# Nanobody swaps against a Gemmata toxin

The target is a type II toxin-antitoxin system RelE/ParE family toxin from Gemmata.

Target sequence: MSAVVSPAAQADTMAIALWYDQQPGRYGTAFNEAVRSAIRAISDAPRQFPPAEDAPTGREFREYFIERFQRRVIYQVRGEDVLVVAVIHSSRRPGAWHRNLPADPPSETT

Starting nanobody, numbered sequentially along the chain: QVQLQESGGGLVQAGGSLRLSCAASGSIDSNYWMGWYRQAPGKQREFVAISNKDRTIYAGSVKGRFTISRDNAKNTVYLQMNSLEPEDTAVYYCNVNNLITEYWGQGTQVTVSA

Modelled complex:
């Protein structure tokens, strides 16, 4: 399995990490490590985590929950590949991540 | 694998300038963020500046004084540090990451004397 992180999800993660670095404790590095660990777990077994409840129909989306930071890592399973499409707070409205979805390429999943 | 080599650190008086460079060897795709963190003695490592092909982000404490730039043909990121203050004294680390893989340099010392 290979995993790719969309530009939107990369930007989301950087923004969150920087926010944590402005808070007491400066947890930005720990947050980035938690996201990386989530991506490794997703890559190892993409279908072991639950479907994203708020996913649009017709595409296979799943989520990994990072309990320490209360974040959902939303990813699409595309055959043998994984595309991480969003990293969002668990309190965000259902479907908030849909606006940043990359288009499905015709036979491409990188 | 990717190896990172920082250079450009040193001793400078307050108000002075330094330019740091970080050259990456190996394969880096276009989605990698490249940038800089720093760590002063006894403090946690903190973000300084980072960029990818579309965005550049600065820490508030350095915005307006530091400028990050990239030479993508050479896989090299630069940090121009102007108006240096003693509080900028730290080991500066190059960082390259795409959220799947992360690489750190060995660090270069920057010392700003009053």
């Amino acid at each position: 399995m290979s995993a790719v992180v969309s530009p939107a999800a990369q930007a989301d993660t950087m923004a969150i990490a920087l926010w944590y670095d402005q808070q007491p404790g400066r947890y930005g590095t720990a947050f980035n490590e938690a996201v990386r660990s989530a991506i490794r777990a997703i890559s190892d077994a993409p279908r072991q985590f639950p479907p994203a409840e708020d996913a649009p129909t017709g595409r296979e989306f799943r989520e990994y929950f990072i309990e320490r930071f209360q974040r959902r890592v939303i990813y699409q399973v595309r055959g043998e590949d994984v595309l991480v499409v969003a990293v969002i707070h668990s309190s965000r409205r259902p479907g908030a991540w849909h606006r940043n979805l990359p288009a499905d390429p015709p036979s491409e999943t990188t | 694998q990717v190896q990172l080599q920082e250079s450009g650190g040193g001793l400078v008086q307050a108000g002075g300038s330094l330019r740091l460079s970080c050259a990456a060897s190996g394969s880096i795709d276009s989605n990698y963020w490249m940038g800089w963190y720093r760590q002063a003695p006894g403090k946690q490592r903190e973000f300084v500046a980072i960029s990818n092909k579309d965005r550049t982000i600065y820490a508030g404490s350095v915005k307006g004084r530091f400028t990050i730039s990239r030479d993508n043909a050479k896989n090299t990121v630069y940090l121009q540090m102007n108006s240096l203050e003693p509080e900028d004294t730290a080991v500066y680390y190059c960082n390259v990451n795409n959220l799947i893989t992360e690489y750190w340099g060995q660090g270069t010392q920057v010392t700003v004397s009053a």

All structures and binding outcomes here are computed predictions, not measurements.

## The binder's CDR loops

Trial 1. The starting nanobody, our first working design, has no reliable placement on the target. What happens with Asn31 to Lys in CDR1 and Asn98 to Gly in CDR3?

Prediction: The variant scores below the start. It cannot be placed reliably either, so contacts offer no explanation.

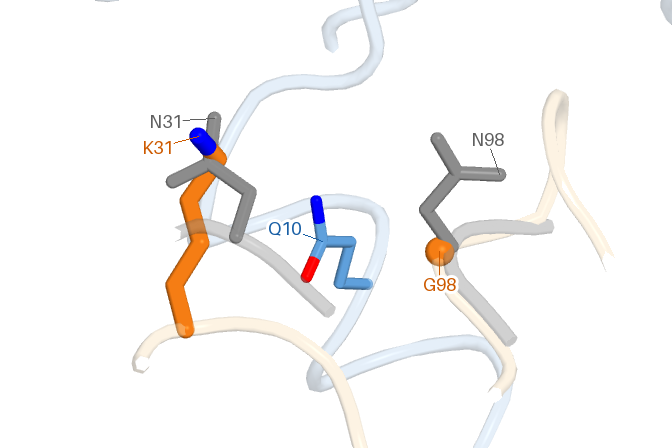
Asn31 to Lys and Asn98 to Gly with target Gln10; in close-ups, old side chains are gray, new ones orange and target residues blue. These views use one predicted model apiece and draw its polar contacts as dashes; the description keeps to bonds found in a majority of the models.

Trial 2. What about Ile50 to Val in CDR2 and Leu99 to Tyr in CDR3, where no contacts are yet established?

Prediction: The modelled interface improves, and this becomes the working design. Val50 rests on target Met14. Tyr99 meets target Gln10, Thr13, Met14 and Val35 and hydrogen-bonds to target Asn32. A broad ring with a polar tip plausibly suits this mixed helical surface, though Val50 may share the credit.

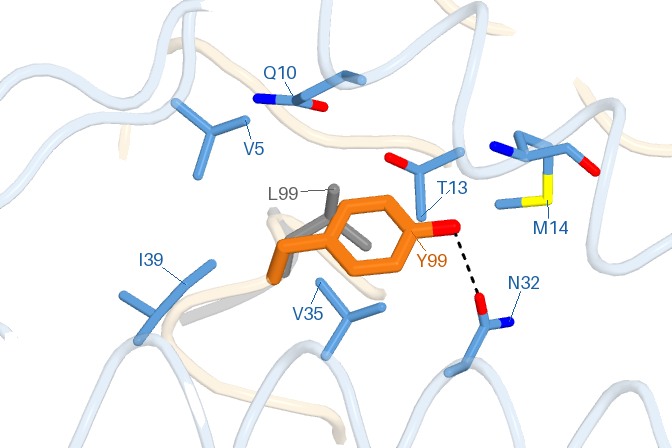
Leu99 to Tyr with target residues including Gln10, Thr13, Met14 and Asn32.

Trial 3. Binder Tyr32 has no steady partner, Arg55 grazes target Ala11, and Tyr99 holds the contacts just described. How do Tyr32 to Gln, Arg55 to Tyr and Tyr99 to Lys fare?

Prediction: They are expected to hurt badly, leaving the binding position uncertain. Losing the well-connected ring at 99 is a likely cause.

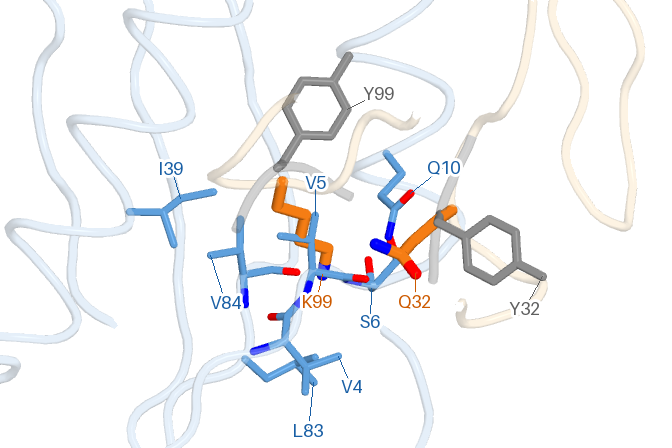
Tyr99 to Lys and Tyr32 to Gln overlaid on the earlier pose, with target Val5, Gln10 and Ile39.

Trial 4. Binder Ile57 lies against target Leu18. What follows from Ile57 to Leu, together with Tyr32 to Ile and Tyr99 to Arg?

Prediction: This is a much poorer predicted binder, with no dependable placement. Arginine may be a poor substitute for a ring on partly nonpolar surface.

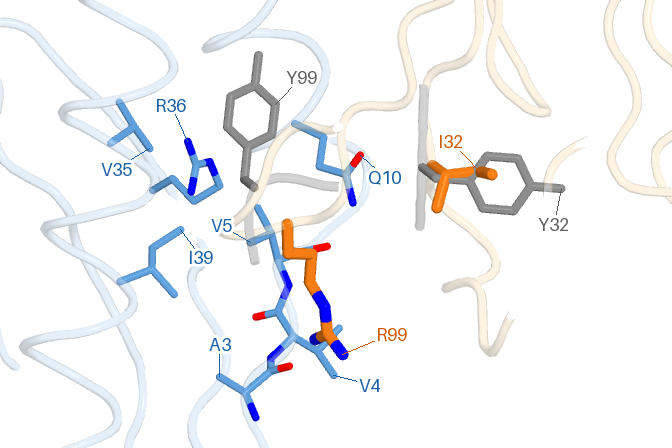
Tyr99 to Arg and Tyr32 to Ile overlaid on the earlier pose, with target Val5, Gln10 and Arg36.

Trial 5. Val50 touches target Met14, Asn98 brushes target Val5 and Gln10, and Ile100 rests on the target's strand at Ala3 and Val5. What do Val50 to Phe, Asn98 to Tyr and Ile100 to Tyr do?

Prediction: The modelled interface deteriorates sharply and the pose becomes unreliable. Three added rings may crowd it.

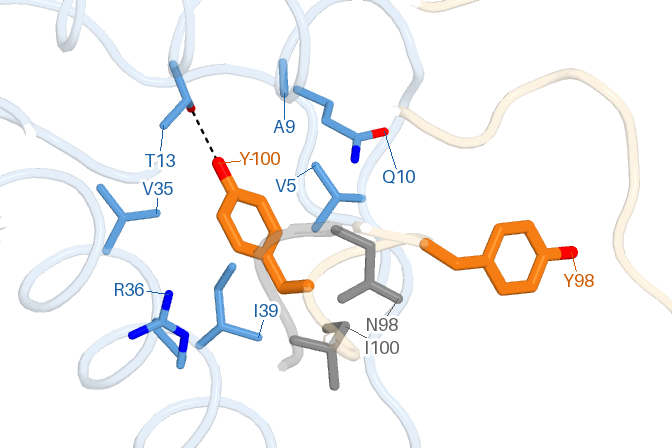
Ile100 to Tyr and Asn98 to Tyr with target Val5, Gln10 and Thr13.

## Around target Arg36

Trial 6. In CDR3, Glu102 forms a salt bridge with target Arg36 but sits near the like-charged target Glu33, while Asn97 skims target Gln10, Met14, Asn32 and Arg36. How do Asn97 to Asp and Glu102 to Leu fare alongside Ile57 to Leu?

Prediction: The combination is predicted to be helpful and becomes the working design. Asp97 takes over the salt bridge, Leu102 lies against target Arg36, and Leu57 meets target Met14. Moving the acid probably keeps the attraction while easing repulsion from target Glu33, although no swap is tested alone.

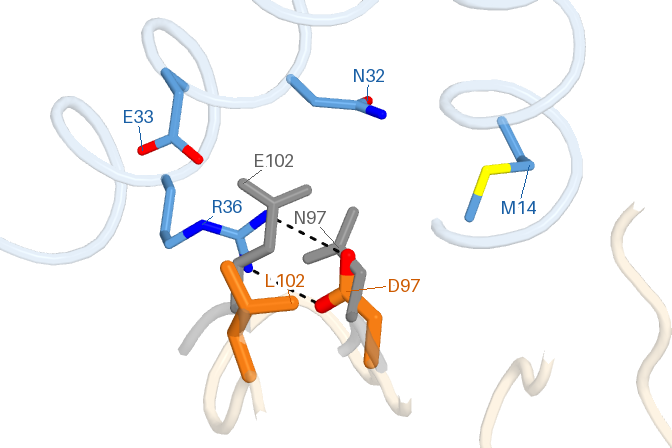
Glu102 to Leu and Asn97 to Asp with target Asn32, Glu33 and Arg36.

Trial 7. Tyr99 now hydrogen-bonds to both target Asn32 and the target's Met14 backbone. What if Tyr99 to Met accompanies two reversals, Leu57 to Ile and Leu102 to Glu?

Prediction: The variant scores far below the working design and lacks a settled pose. Methionine cannot replace tyrosine's hydroxyl, and the restored acid may repel target Glu33.

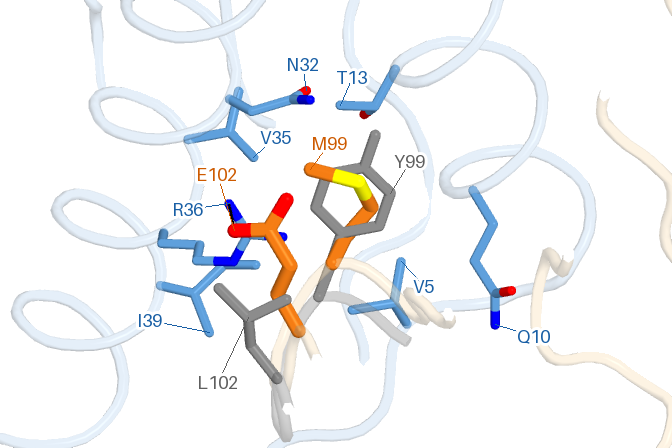
Tyr99 to Met and Leu102 to Glu with target Gln10, Asn32 and Arg36.

Trial 8. CDR1's Trp33 hydrogen-bonds to target Gln10 and covers target Ala11 and Met14. Asn98 makes only light contact, and Leu102 leans on target Arg36. What comes of Trp33 to Tyr, Asn98 to His and Leu102 to Gln?

Prediction: A much poorer predicted binder results. With its placement uncertain, contacts cannot show which swap is responsible.

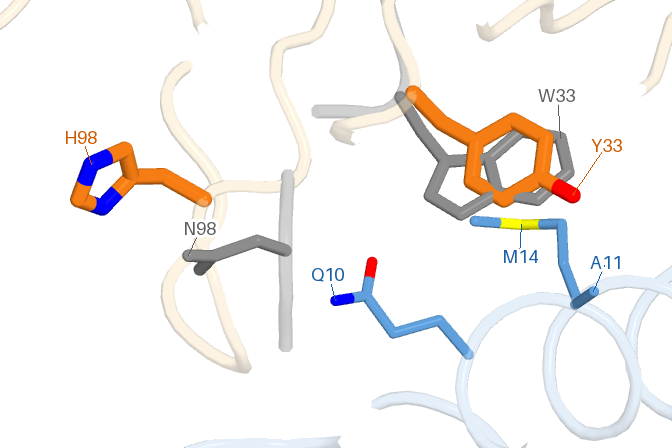
Trp33 to Tyr and Asn98 to His overlaid on the earlier pose, with target Gln10, Ala11 and Met14.

Trial 9. CDR2's Tyr58 just reaches target Leu18, Tyr99 makes two hydrogen bonds, and Leu102 touches target Arg36. How do Tyr58 to Phe, Tyr99 to Phe and Leu102 to Phe compare?

Prediction: They are expected to hurt, though the binder stays in place. Phe58 grazes target Leu18 and Gln22, and Phe102 keeps target Arg36. Phe99 retains the ring contacts and adds target Arg36 but loses both hydrogen bonds. The ring may thus secure the pose while the hydroxyl adds to it.

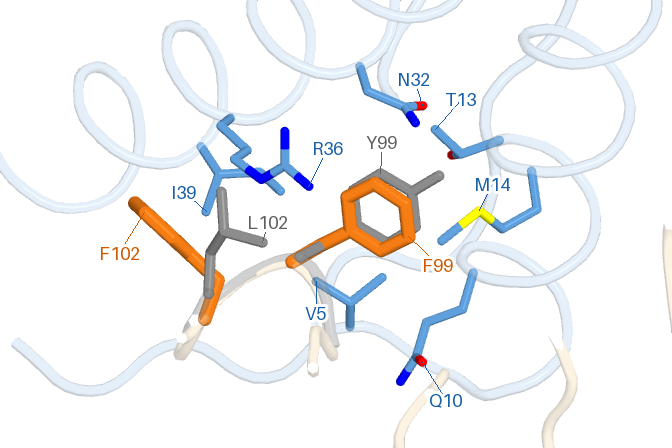
Tyr99 to Phe and Leu102 to Phe with target Met14, Asn32 and Arg36.

Trial 10. Leu57 contacts target Met14, Ile100 target Ala3 and Val5, and Leu102 target Arg36. What is the effect of Leu57 to Trp, Ile100 to Met and Leu102 to Glu?

Prediction: The modelled interface deteriorates greatly. Trp57 adds target Ala15 and Leu18, Met100 adds target Val4, and Glu102 regains its salt bridge, while Tyr99 loses its bond to the target backbone. These contacts do not readily explain so large a drop; touching more residues need not mean fitting better.

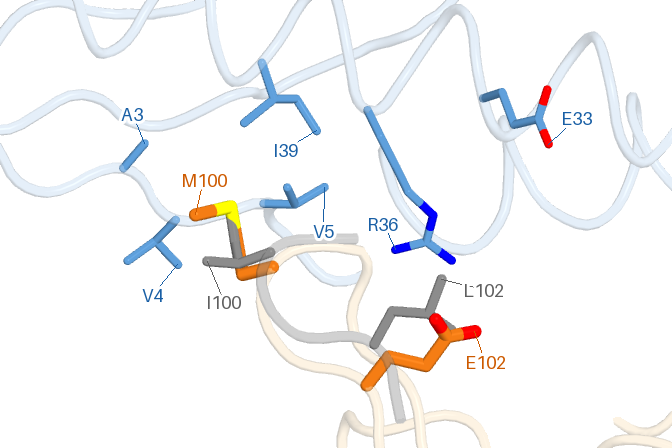
Ile100 to Met and Leu102 to Glu with target Ala3, Val4, Val5, Glu33 and Arg36.

## Around target Gln10 and Met14

Trial 11. Val50 and Tyr99 both touch target Met14, while Asn98 brushes target Val5 and Gln10. What happens with Val50 to Leu, Asn98 to His and Tyr99 to Lys?

Prediction: The set is predicted to be very harmful, and no trustworthy pose emerges. Ring loss is again a suspect, as is extra bulk at 50.

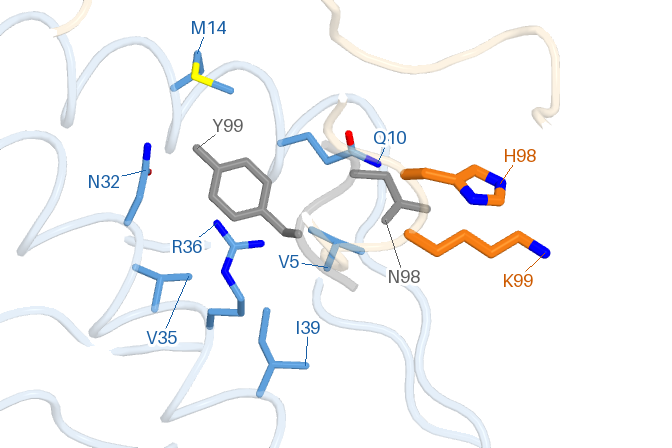
Tyr99 to Lys and Asn98 to His overlaid on the earlier pose, with target Gln10, Met14 and Asn32.

Trial 12. At those same positions, what about Val50 to Glu, Asn98 to His and Tyr99 to Trp?

Prediction: This scores far below the working design, with its position unresolved. Glu50 would put charge beside the target's greasy Met14, and tryptophan may not fit where tyrosine does.

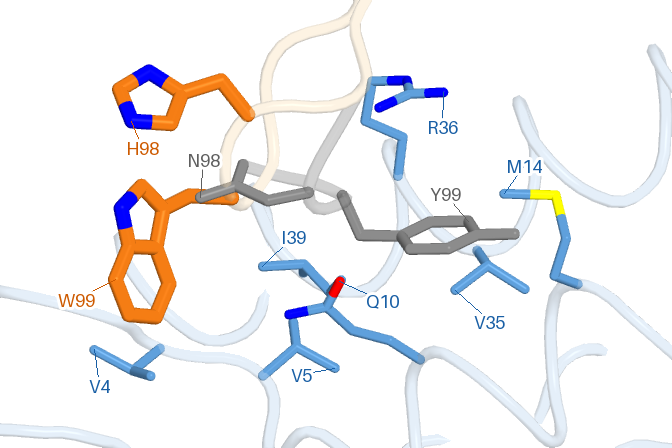
Tyr99 to Trp and Asn98 to His overlaid on the earlier pose, with target Val5, Gln10 and Met14.

Trial 13. Arg55 and Asn98 touch the target lightly, and Ile100 sits on its strand. How do Arg55 to Ile, Asn98 to Thr and Ile100 to Tyr fare?

Prediction: They are expected to hurt severely, and the placement becomes doubtful. Both variants carrying Tyr100 behave this way, suggesting the strand has little room for a ring.

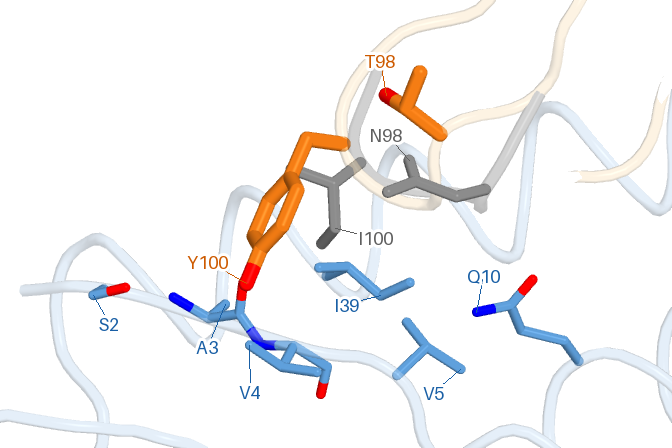
Ile100 to Tyr and Asn98 to Thr overlaid on the earlier pose, with target Ala3, Val4 and Val5.

Trial 14. Asp97 pairs with target Arg36, while Tyr58 and Asn98 make only glancing contacts. What do Tyr58 to Lys, Asp97 to Tyr and Asn98 to Met bring?

Prediction: The variant is a poorer predicted binder, and its pose shifts. Tyr97 meets target Thr13 and Met14 and hydrogen-bonds to target Asn32, Met98 grazes target Gln10, and Lys58 has no steady partner. Binder Asn31, Tyr32 and Ile100 gain contacts, but apparently too little to offset losing the salt bridge and the hydrogen bonds from Trp33 and Phe47's backbone.

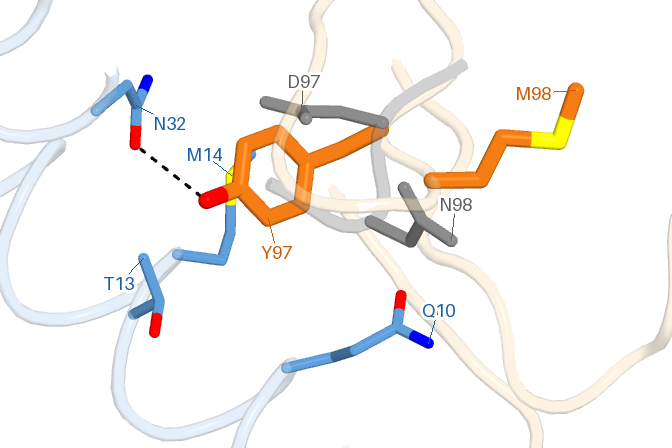
Asp97 to Tyr and Asn98 to Met, with the old binder overlaid on the new pose beside target Gln10, Thr13, Met14 and Asn32.

Trial 15. Trp33 hydrogen-bonds to target Gln10 and covers target Ala11 and Met14. In CDR2, Arg55 grazes target Ala11, and Ala59 target Leu18. What follows from Trp33 to Ala, Arg55 to Asp and Ala59 to Thr?

Prediction: The modelled interface improves greatly, giving a new working design. All three new side chains touch the target only lightly. However, binder Asn52 now hydrogen-bonds to target Gln10 and the Pro7 backbone, and binder Asn31's backbone bonds to target Gln10. Tyr99 loses target Met14, and Phe47 loses its backbone bond to target Asp21. Removing the bulky tryptophan may let the loops settle against the helix, though the other swaps could contribute.

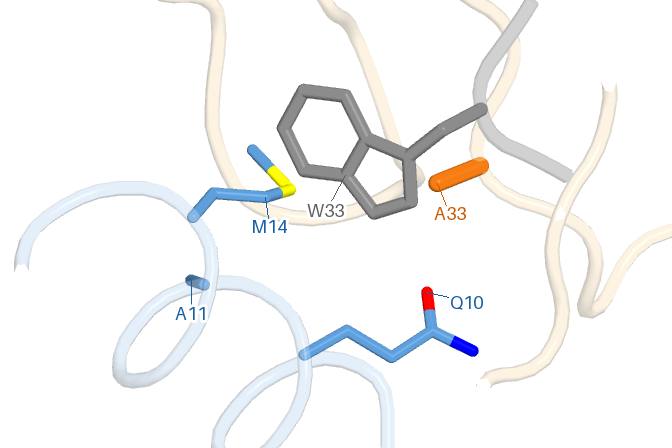
Trp33 to Ala with target Gln10, Ala11 and Met14.

## CDR2 and CDR3 across the target's face

Trial 16. Leu57 now spans target Met14, Ala15 and Leu18, Tyr99 lies on target Val5, Gln10 and Thr13, and Leu102 on target Arg36. What about Leu57 to Arg, Tyr99 to Arg and Leu102 to Asn?

Prediction: The swaps are predicted to be very harmful, leaving no clear placement. Charged and polar groups probably suit these largely nonpolar contacts poorly.

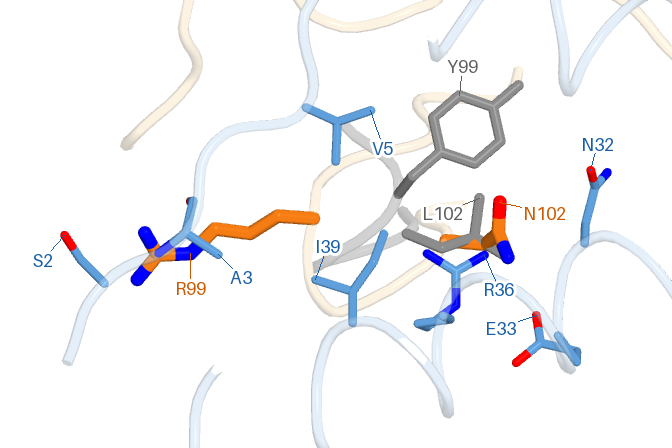
Tyr99 to Arg and Leu102 to Asn overlaid on the earlier pose, with target Val5, Glu33 and Arg36.

Trial 17. Asp54 touches target Pro7 and hydrogen-bonds to the target's Ala8 backbone, and Asp97 pairs with target Arg36. How do Asp54 to Gln, Asp97 to Ser and Tyr99 to Arg fare?

Prediction: The variant scores far below the working design and cannot be placed with confidence. Removing the salt bridge and ring while disturbing the bond at the helix's start may undo several anchors at once.

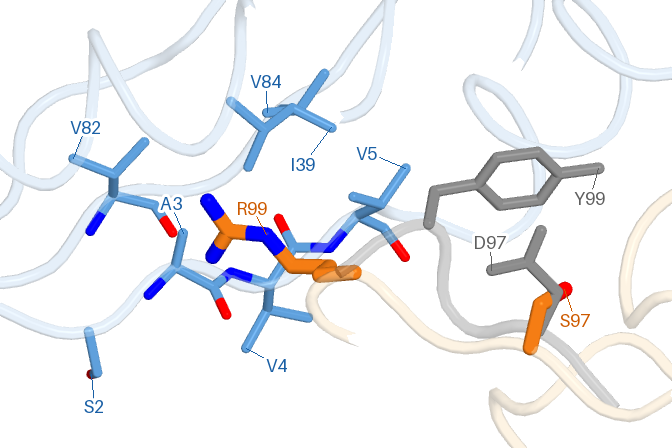
Tyr99 to Arg and Asp97 to Ser overlaid on the earlier pose, with target Ala3, Val5 and Ile39.

Trial 18. Val50 rests on target Met14, and Tyr99 on target Val5, Gln10 and Thr13. What happens with Val50 to Ile and Tyr99 to Asp?

Prediction: This is a far poorer predicted binder, without a reliable pose. A short, charged aspartate probably cannot cover the ring's surface, though Ile50 may also matter.

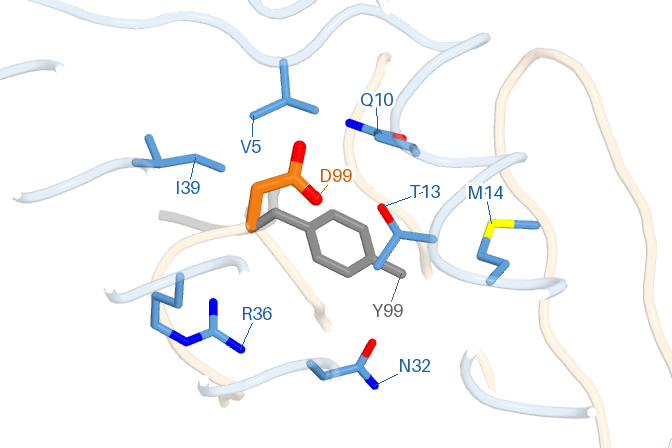
Tyr99 to Asp overlaid on the earlier pose, with target Val5, Gln10 and Thr13.

## What this target wants

The best design comes from trial 15 and carries the swaps of trials 2, 6 and 15. It scores far above the start, with a confidently modelled interface.

Final sequence: QVQLQESGGGLVQAGGSLRLSCAASGSIDSNYAMGWYRQAPGKQREFVAVSNKDDTLYTGSVKGRFTISRDNAKNTVYLQMNSLEPEDTAVYYCNVDNYITLYWGQGTQVTVSA

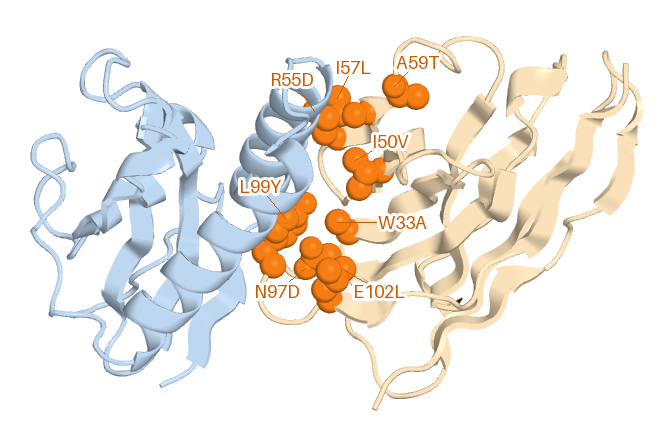
The final complex, with the target pale blue, the binder pale orange and side chains that differ from the start as orange spheres.

Because swaps came in groups, preferences at single positions are inferences. The predictions favor nonpolar cover for the target's Met14, Ala15 and Leu18, supplied by binder Val50, Leu57 and framework Phe47. Near the start of that helix, target Pro7, Ala8 and Gln10 take hydrogen bonds from binder Asn52, Asp54 and the Asn31 backbone, with Lys53 against the proline and a small residue at 33 apparently making room.

In CDR3, the predictions favor Tyr99 across target Val5, Gln10 and Thr13, Ile100 on target Ala3, and an acid at 97 with leucine at 102 for target Arg36. They argue against charge at 99, side chains larger than valine at 50, tyrosine at 100, and an acid at 102 near target Glu33.